Engineer: The target is a bacterial acyl carrier protein: MKNYICEIFAHNVGLSPSEIFENDLTLSEIIAHSDNLHNSIDLMEVFAKTANIIEKEYGVNVRLPAFSLDTPISKVLEVFLLETQKV

The starting binder is a nanobody: QVQLQESGGGLVQPGGSLRLSCAASGRLFGRLLGSWFRQAPGKEREFVAVALLGNDMAFYADSVQGRFTVSRDDAKNTVYLQMNSLKPEDTAVYYCAIRVIRDDGSSPDYWGQGTQVTVSS

Predicted starting complex, target first:
Amino acid sequence: MKNYICEIFAHNVGLSPSEIFENDLTLSEIIAHSDNLHNSIDLMEVFAKTANIIEKEYGVNVRLPAFSLDTPISKVLEVFLLETQKV
Amino acid sequence: QVQLQESGGGLVQPGGSLRLSCAASGRLFGRLLGSWFRQAPGKEREFVAVALLGNDMAFYADSVQGRFTVSRDDAKNTVYLQMNSLKPEDTAVYYCAIRVIRDDGSSPDYWGQGTQVTVSS
Repeated sequence: MKNYICEIFAHNVGLSPSEIFENDLTLSEIIAHSDNLHNSIDLMEVFAKTANIIEKEYGVNVRLPAFSLDTPISKVLEVFLLETQKV
Repeated sequence: QVQLQESGGGLVQPGGSLRLSCAASGRLFGRLLGSWFRQAPGKEREFVAVALLGNDMAFYADSVQGRFTVSRDDAKNTVYLQMNSLKPEDTAVYYCAIRVIRDDGSSPDYWGQGTQVTVSS
């Protein structure tokens, strides 16, 4: 589950999983490093698509709280994982 | 044809609150991202907030985090921006934008005309 979520997200932002997760980039840093993302709306679209994939494959409803752009990706991933464990 | 109309702007004292509305005319199919931008005189348009409609997920610019909240009314096709603890620096024309995430891979954006918010004593 965790590795799958990380792979989907990294693919959609156009960065390697190691670059994003080993450095624990913030959301703003992900936008700045990505050639695929130009703004926060693009990033939100990636999260929306990632949530949709997880909802379809695991039969869950992914609800995420509001995040500041200073939020590290590890915090966001933690919430994604918690949402996939609800039945 | 989809059109967006902002409302709820006006003059408010520092520390006050306003709620902006963004109503969509026409039908929007797909997953929707509701967003707000603002442009002060002589400045470039800047990001304020974005939310995945029908979900609690939202991103906020650092300058408005904790003071502004995006919400929606699914029945009315309307996105809101609640602005609290307003400061003179928040004075700007506020623009609503909706991105439609479609199954064909396209994600068109629709923009409103803007509403003026003025924070002054």

With residues numbered sequentially along each chain, rather than by an antibody scheme, how does it sit?

Analyst: The structures and outcomes here all come from computational prediction, and none from an assay. The binder's CDR2 lies along a target loop, making backbone hydrogen bonds with target L64 and F67, while binder M57 and F59 rest against hydrophobic side chains. CDR1, CDR3 and some framework residues cover the target helix carrying I41, M44 and E45.

Engineer: Binder L33, in CDR1, packs against target M44 and E45. Does L33→N improve complementarity?

Analyst: No, predicted binding worsens sharply. The variant has no reliable pose, so its contacts are unknown. A polar amide is probably a poor cover for the methionine.

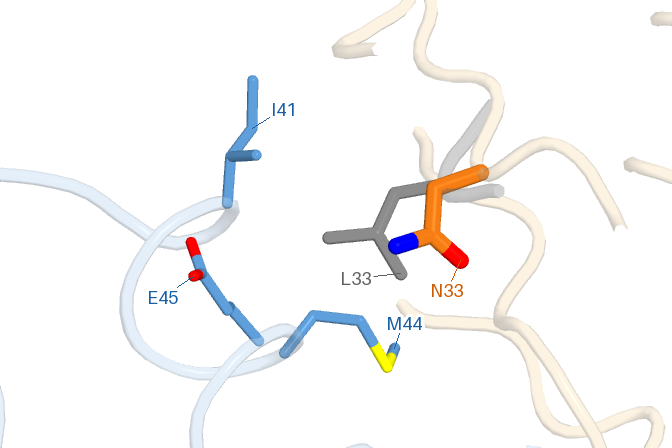
L33→N laid onto the earlier pose near target I41, M44 and E45, with the old side chain gray, the new one orange and the target blue. Here and below, any dashes link polar atoms that lie close in one sampled model; a bond that most other predictions lack is treated as absent in the text.

Engineer: Binder F59, in CDR2, touches target L27, L43, M44, F47, F67 and L69. True or false: F59→G would boost affinity.

Analyst: False; predicted affinity goes down. Glycine only grazes target M44, presumably leaving the hydrophobic pocket around the ring unfilled.

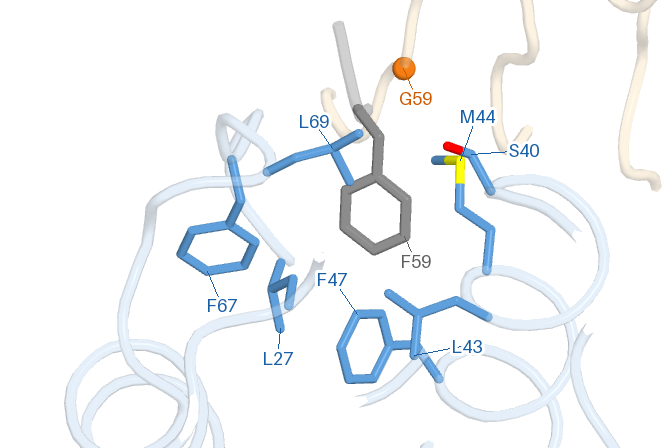
F59→G among target L27, L43, M44, F47, F67 and L69.

Engineer: Next come S35→G, V50→I, D56→N and A58→R together. Binder S35 touches target I41, and binder V50 touches I41 and M44. Binder D56 forms a salt bridge with target R63, while binder A58 meets target A66 and bonds to the F67 backbone. How does binding change?

Analyst: They erode predicted binding severely, and no dependable pose emerges. Removing an acid and adding an arginine near target R63 could be unfavorable, but no single substitution can be blamed.

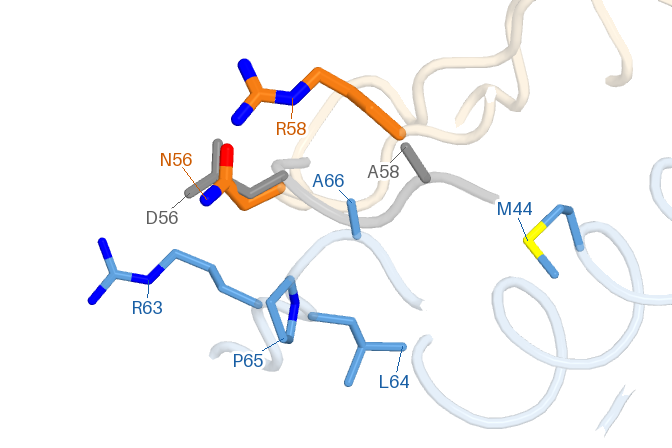
D56→N and A58→R near target R63, L64, P65 and A66.

Engineer: Back to binder L33, against target M44 and E45. What is the expected affinity change for L33→I?

Analyst: None to speak of, so the starting design stays. Isoleucine keeps both contacts. Set beside the asparagine result, this suggests that hydrophobic character matters here more than exact branching.

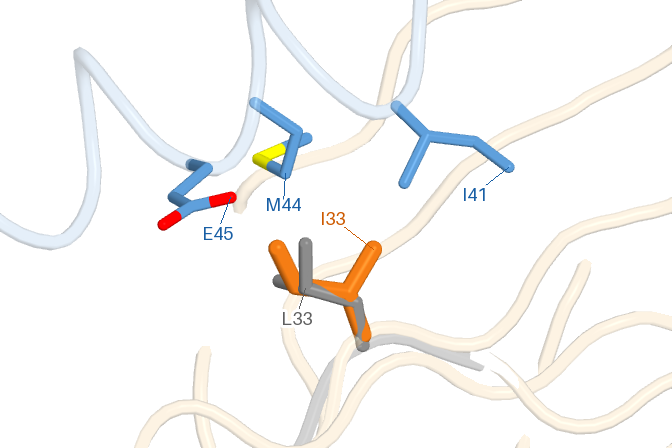
L33→I beside target I41, M44 and E45.

Engineer: Binder L52, in CDR2, rests on target A48. Is L52→N tolerated without loss of affinity?

Analyst: Yes, and predicted affinity even improves greatly, making this the best design so far. The asparagine only brushes target M44 and A48, but binder N55's hydrogen bond to target L64 now runs backbone to backbone. A smaller, polar residue may let CDR2 settle against the target loop, though the contacts hardly explain so large a gain.

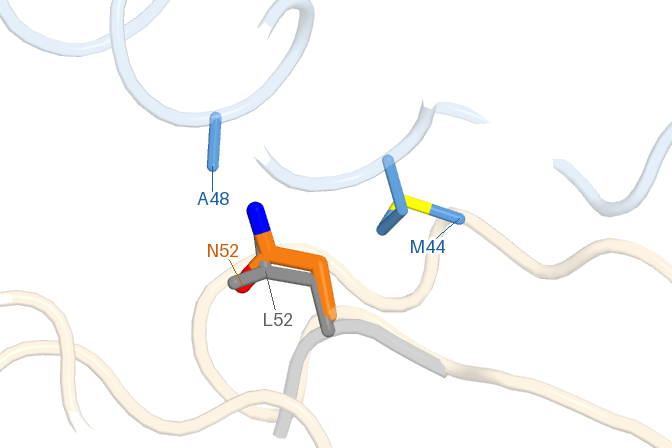
L52→N beside target M44 and A48.

Engineer: In that design, binder V50 sits against target S40, I41 and M44. Is the V50→Q variant's binding stronger or weaker?

Analyst: Much weaker, by prediction, with no trustworthy pose. Glutamine is longer and polar, so it probably fits badly where a compact valine meets a largely hydrophobic surface.

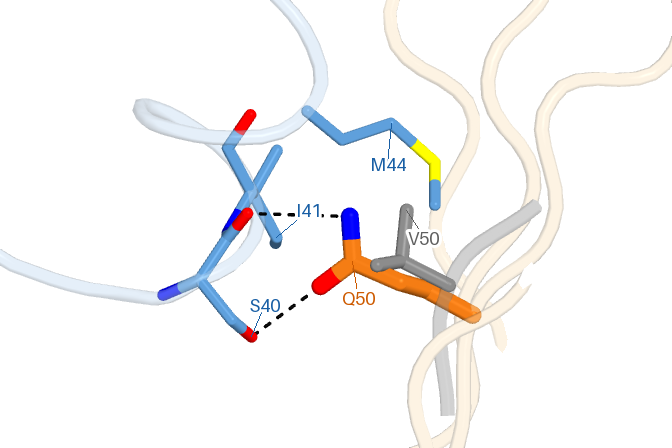
V50→Q beside target S40, I41 and M44.

Engineer: Now take L33→P, S35→F, A58→Y and I101→L. In that order, the old residues touch target M44 and E45, I41, A66 and the F67 backbone, and E45. Does the set improve complementarity?

Analyst: No, modelled binding gets far worse, and the binder finds no convincing placement. Proline could distort CDR1, and aromatic rings could crowd sites that held small residues, but these effects cannot be separated.

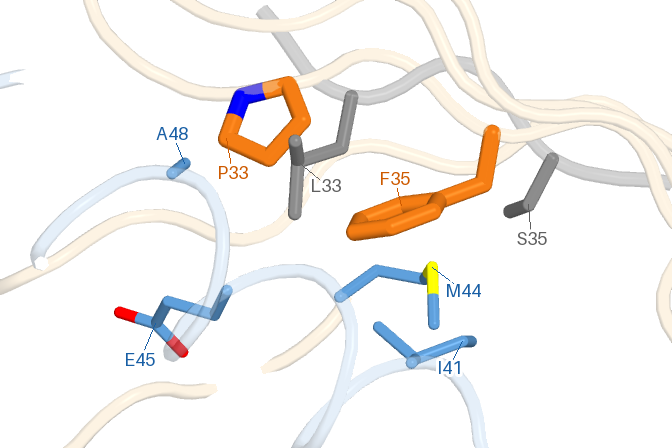
L33→P and S35→F near target I41, M44, E45 and A48.

Engineer: Binder R102, in CDR3, has no steady contact with the target. True or false: R102→G would raise affinity.

Analyst: False; predicted affinity stays level, and the substitution is not kept. Glycine makes no lasting contact either, so the arginine seems to contribute little.

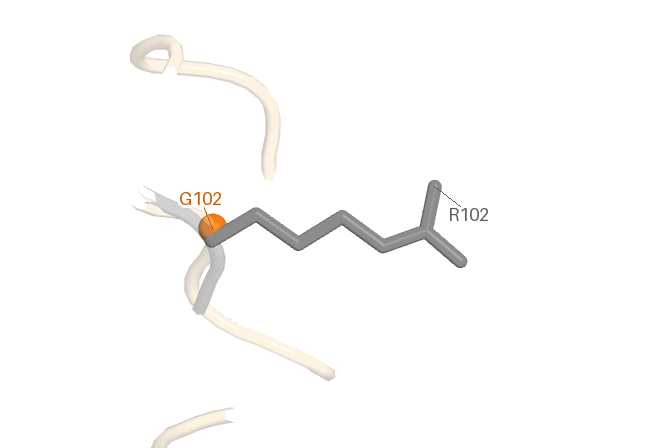
R102→G, with no target residue close enough to be drawn.

Engineer: Binder M57, in CDR2, lies against target M44, F47, L64 and F67, and pairs with the L64 backbone. What does M57→F do to binding?

Analyst: It erodes predicted binding. Phenylalanine touches the same four residues, but binder positions 55 and 57 both lose their backbone bonds to target L64. A new one, from binder Y60 to target L69, apparently does not compensate. The rigid ring may push CDR2 out of line where flexible methionine adapts.

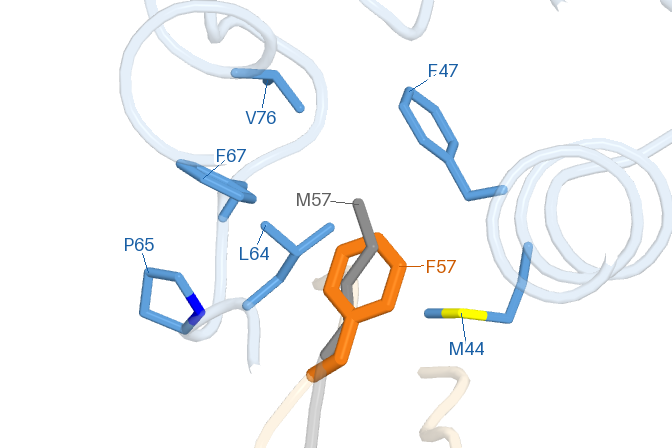
M57→F among target M44, F47, L64 and F67.

Engineer: Binder F59 still occupies the pocket of target L27, L43, M44, F47, F67 and L69. What affinity change is expected for F59→Y?

Analyst: A large predicted decrease. Tyrosine hydrogen bonds to the target F67 backbone but no longer packs against L27, F47 or F67. Binder N55 and M57 also lose their backbone pairing with target L64. The pocket seems unable to take a hydroxyl without displacing the ring and its loop.

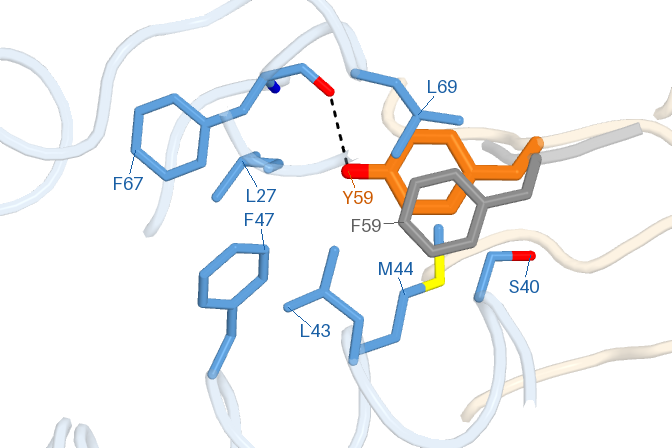
F59→Y, with the old binder laid onto the new pose, near target L27, L43, F47, F67 and L69.

Engineer: Consider L33→F, V50→R, N55→I and F59→Y. Binder L33 covers target M44 and E45, and binder V50 covers S40, I41 and M44. Binder N55 pairs with the target L64 backbone, and binder F59 fills its pocket. Are these tolerated together?

Analyst: No, predicted affinity falls steeply, and the binder adopts a different pose. Binder F33, R50 and Y59 now gather around target Y58, while binder I55 has no steady partner. F59→Y is costly alone, and the others may add to the disruption of the original fit.

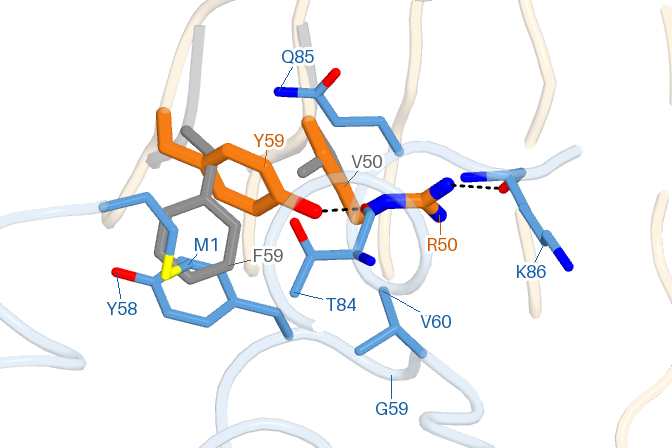
F59→Y and V50→R, with the old binder laid onto the new pose, near target M1, Y58, V60, T84 and K86.

Engineer: Binder R99, in CDR3, touches target I41 and forms salt bridges with D42 and E45. Stronger or weaker with R99→H?

Analyst: Far weaker in the prediction. Histidine keeps the I41 contact but loses both salt bridges, probably because it is shorter and mostly uncharged. A new salt bridge between binder D103 and target K56 does not appear to make up for them.

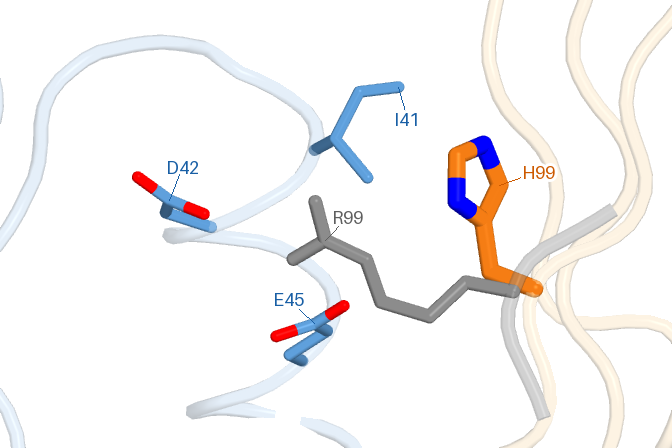
R99→H beside target I41, D42 and E45.

Engineer: Binder A58 touches target A66 and pairs with the F67 backbone. Does A58→I improve complementarity?

Analyst: No, predicted binding is about unchanged, and alanine stays. Isoleucine preserves both interactions. The hydrogen bond uses only main-chain atoms, which may be why the extra bulk matters little.

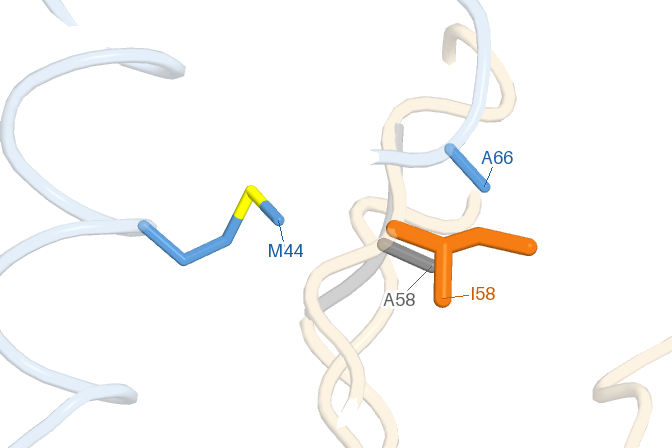
A58→I near target M44 and A66.

Engineer: The next variant combines F29→G, L33→I and G34→A in CDR1 with P108→Y in CDR3. Only binder L33 steadily touches the target, at M44 and E45. True or false: these would boost affinity.

Analyst: True, predicted affinity goes up, and all four are carried into the best design so far. Binder I33 keeps the same contacts, and the other three still have none. The backbone of binder G105 gains a hydrogen bond to target K49, while binder S107 loses one to E45. L33→I alone was neutral, so the others or the combination may be adjusting loop shape, but none earns individual credit.

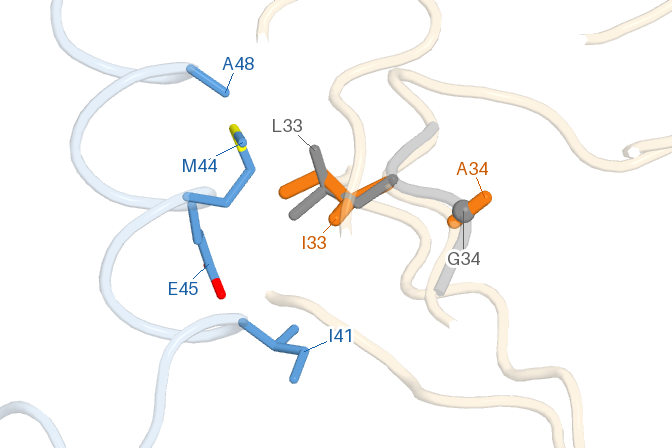
L33→I and G34→A near target I41, M44, E45 and A48.

Engineer: Binder L32, in CDR1, also lacks a steady contact. How does L32→T change binding?

Analyst: It boosts predicted binding and becomes the best design so far. Threonine makes no steady contact either. Binder N55 now nestles against target V62 and L64, although binder M57 loses its backbone bond to L64. The benefit is presumably indirect, and these mixed changes don't establish its cause.

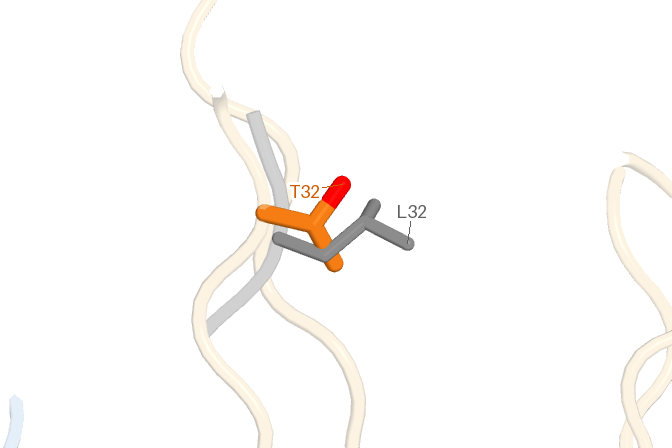
L32→T, with no target residue near enough to be shown.

Engineer: Then there are I33→F, N52→P, G105→K and S107→R. Binder I33 touches target M44 and E45, and binder N52 touches M44. Binder G105 and S107 hydrogen bond to target K49 and E45, respectively. What change is expected?

Analyst: A large decrease in predicted affinity, with no credible pose. Proline might strain CDR2, phenylalanine might crowd the helix, and lysine might repel target K49. None is isolated here.

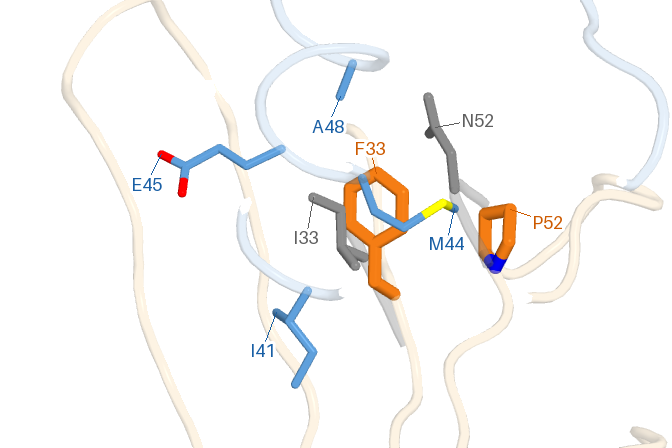
I33→F and N52→P near target I41, M44, E45 and A48.

Engineer: Binder N55 packs against target V62 and L64 and pairs with the L64 backbone. Is N55→S tolerated?

Analyst: No, much of the predicted affinity is lost. Serine touches only target R63, and its backbone bond to L64 is gone, though binder M57 regains one. Asparagine probably supports both the local packing and the loop shape that allows pairing.

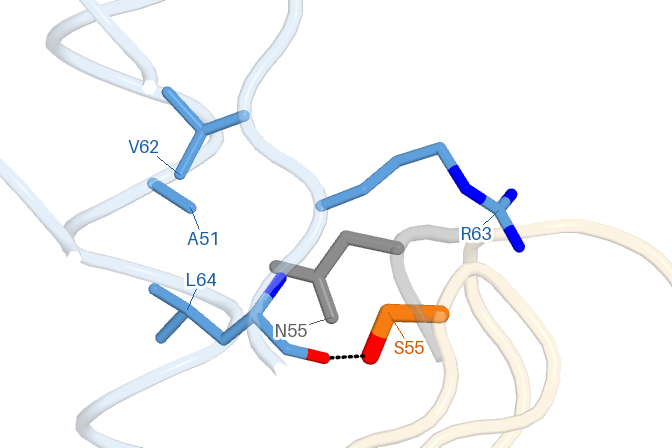
N55→S near target V62, R63 and L64.

Engineer: Which design is best overall?

Analyst: The one carrying F29→G, L32→T, L33→I, G34→A, L52→N and P108→Y. It has a confidently modelled interface and is predicted to bind far better than the start: QVQLQESGGGLVQPGGSLRLSCAASGRLGGRTIASWFRQAPGKEREFVAVANLGNDMAFYADSVQGRFTVSRDDAKNTVYLQMNSLKPEDTAVYYCAIRVIRDDGSSYDYWGQGTQVTVSS

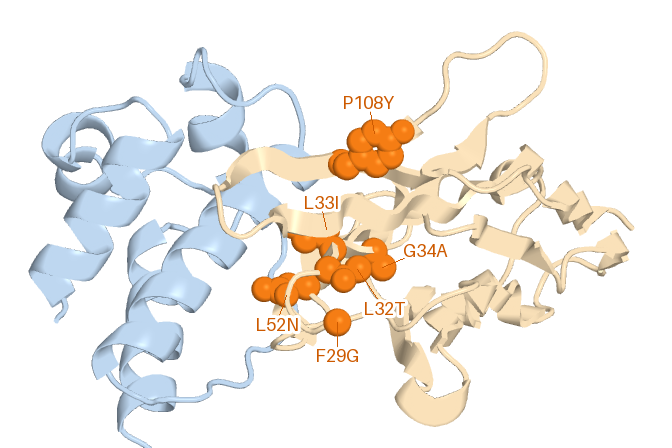
The final complex, with the target pale blue, the binder pale orange and the side chains that differ from the start as orange spheres.

Engineer: So what does this target want from a binder?

Analyst: The predictions favor a close hydrophobic fit around target M44, supplied by binder F59, a flexible M57, a compact V50, and leucine or isoleucine at 33. They favor CDR2 backbone pairing with target L64 and F67, with asparagine at binder positions 52 and 55. Binder R99 provides a long, positive side chain for target D42 and E45. Binder D56 retains its salt bridge to target R63, though it is never varied alone.

Binder positions 58 and 102 allow some freedom, and loop residues without direct contacts, such as 32, can still help. The predictions argue against polar amides at binder 33 or 50, a ring at 57, shortening 55 to serine, losing the charge at 99, and either emptying the pocket at 59 or adding a hydroxyl to it.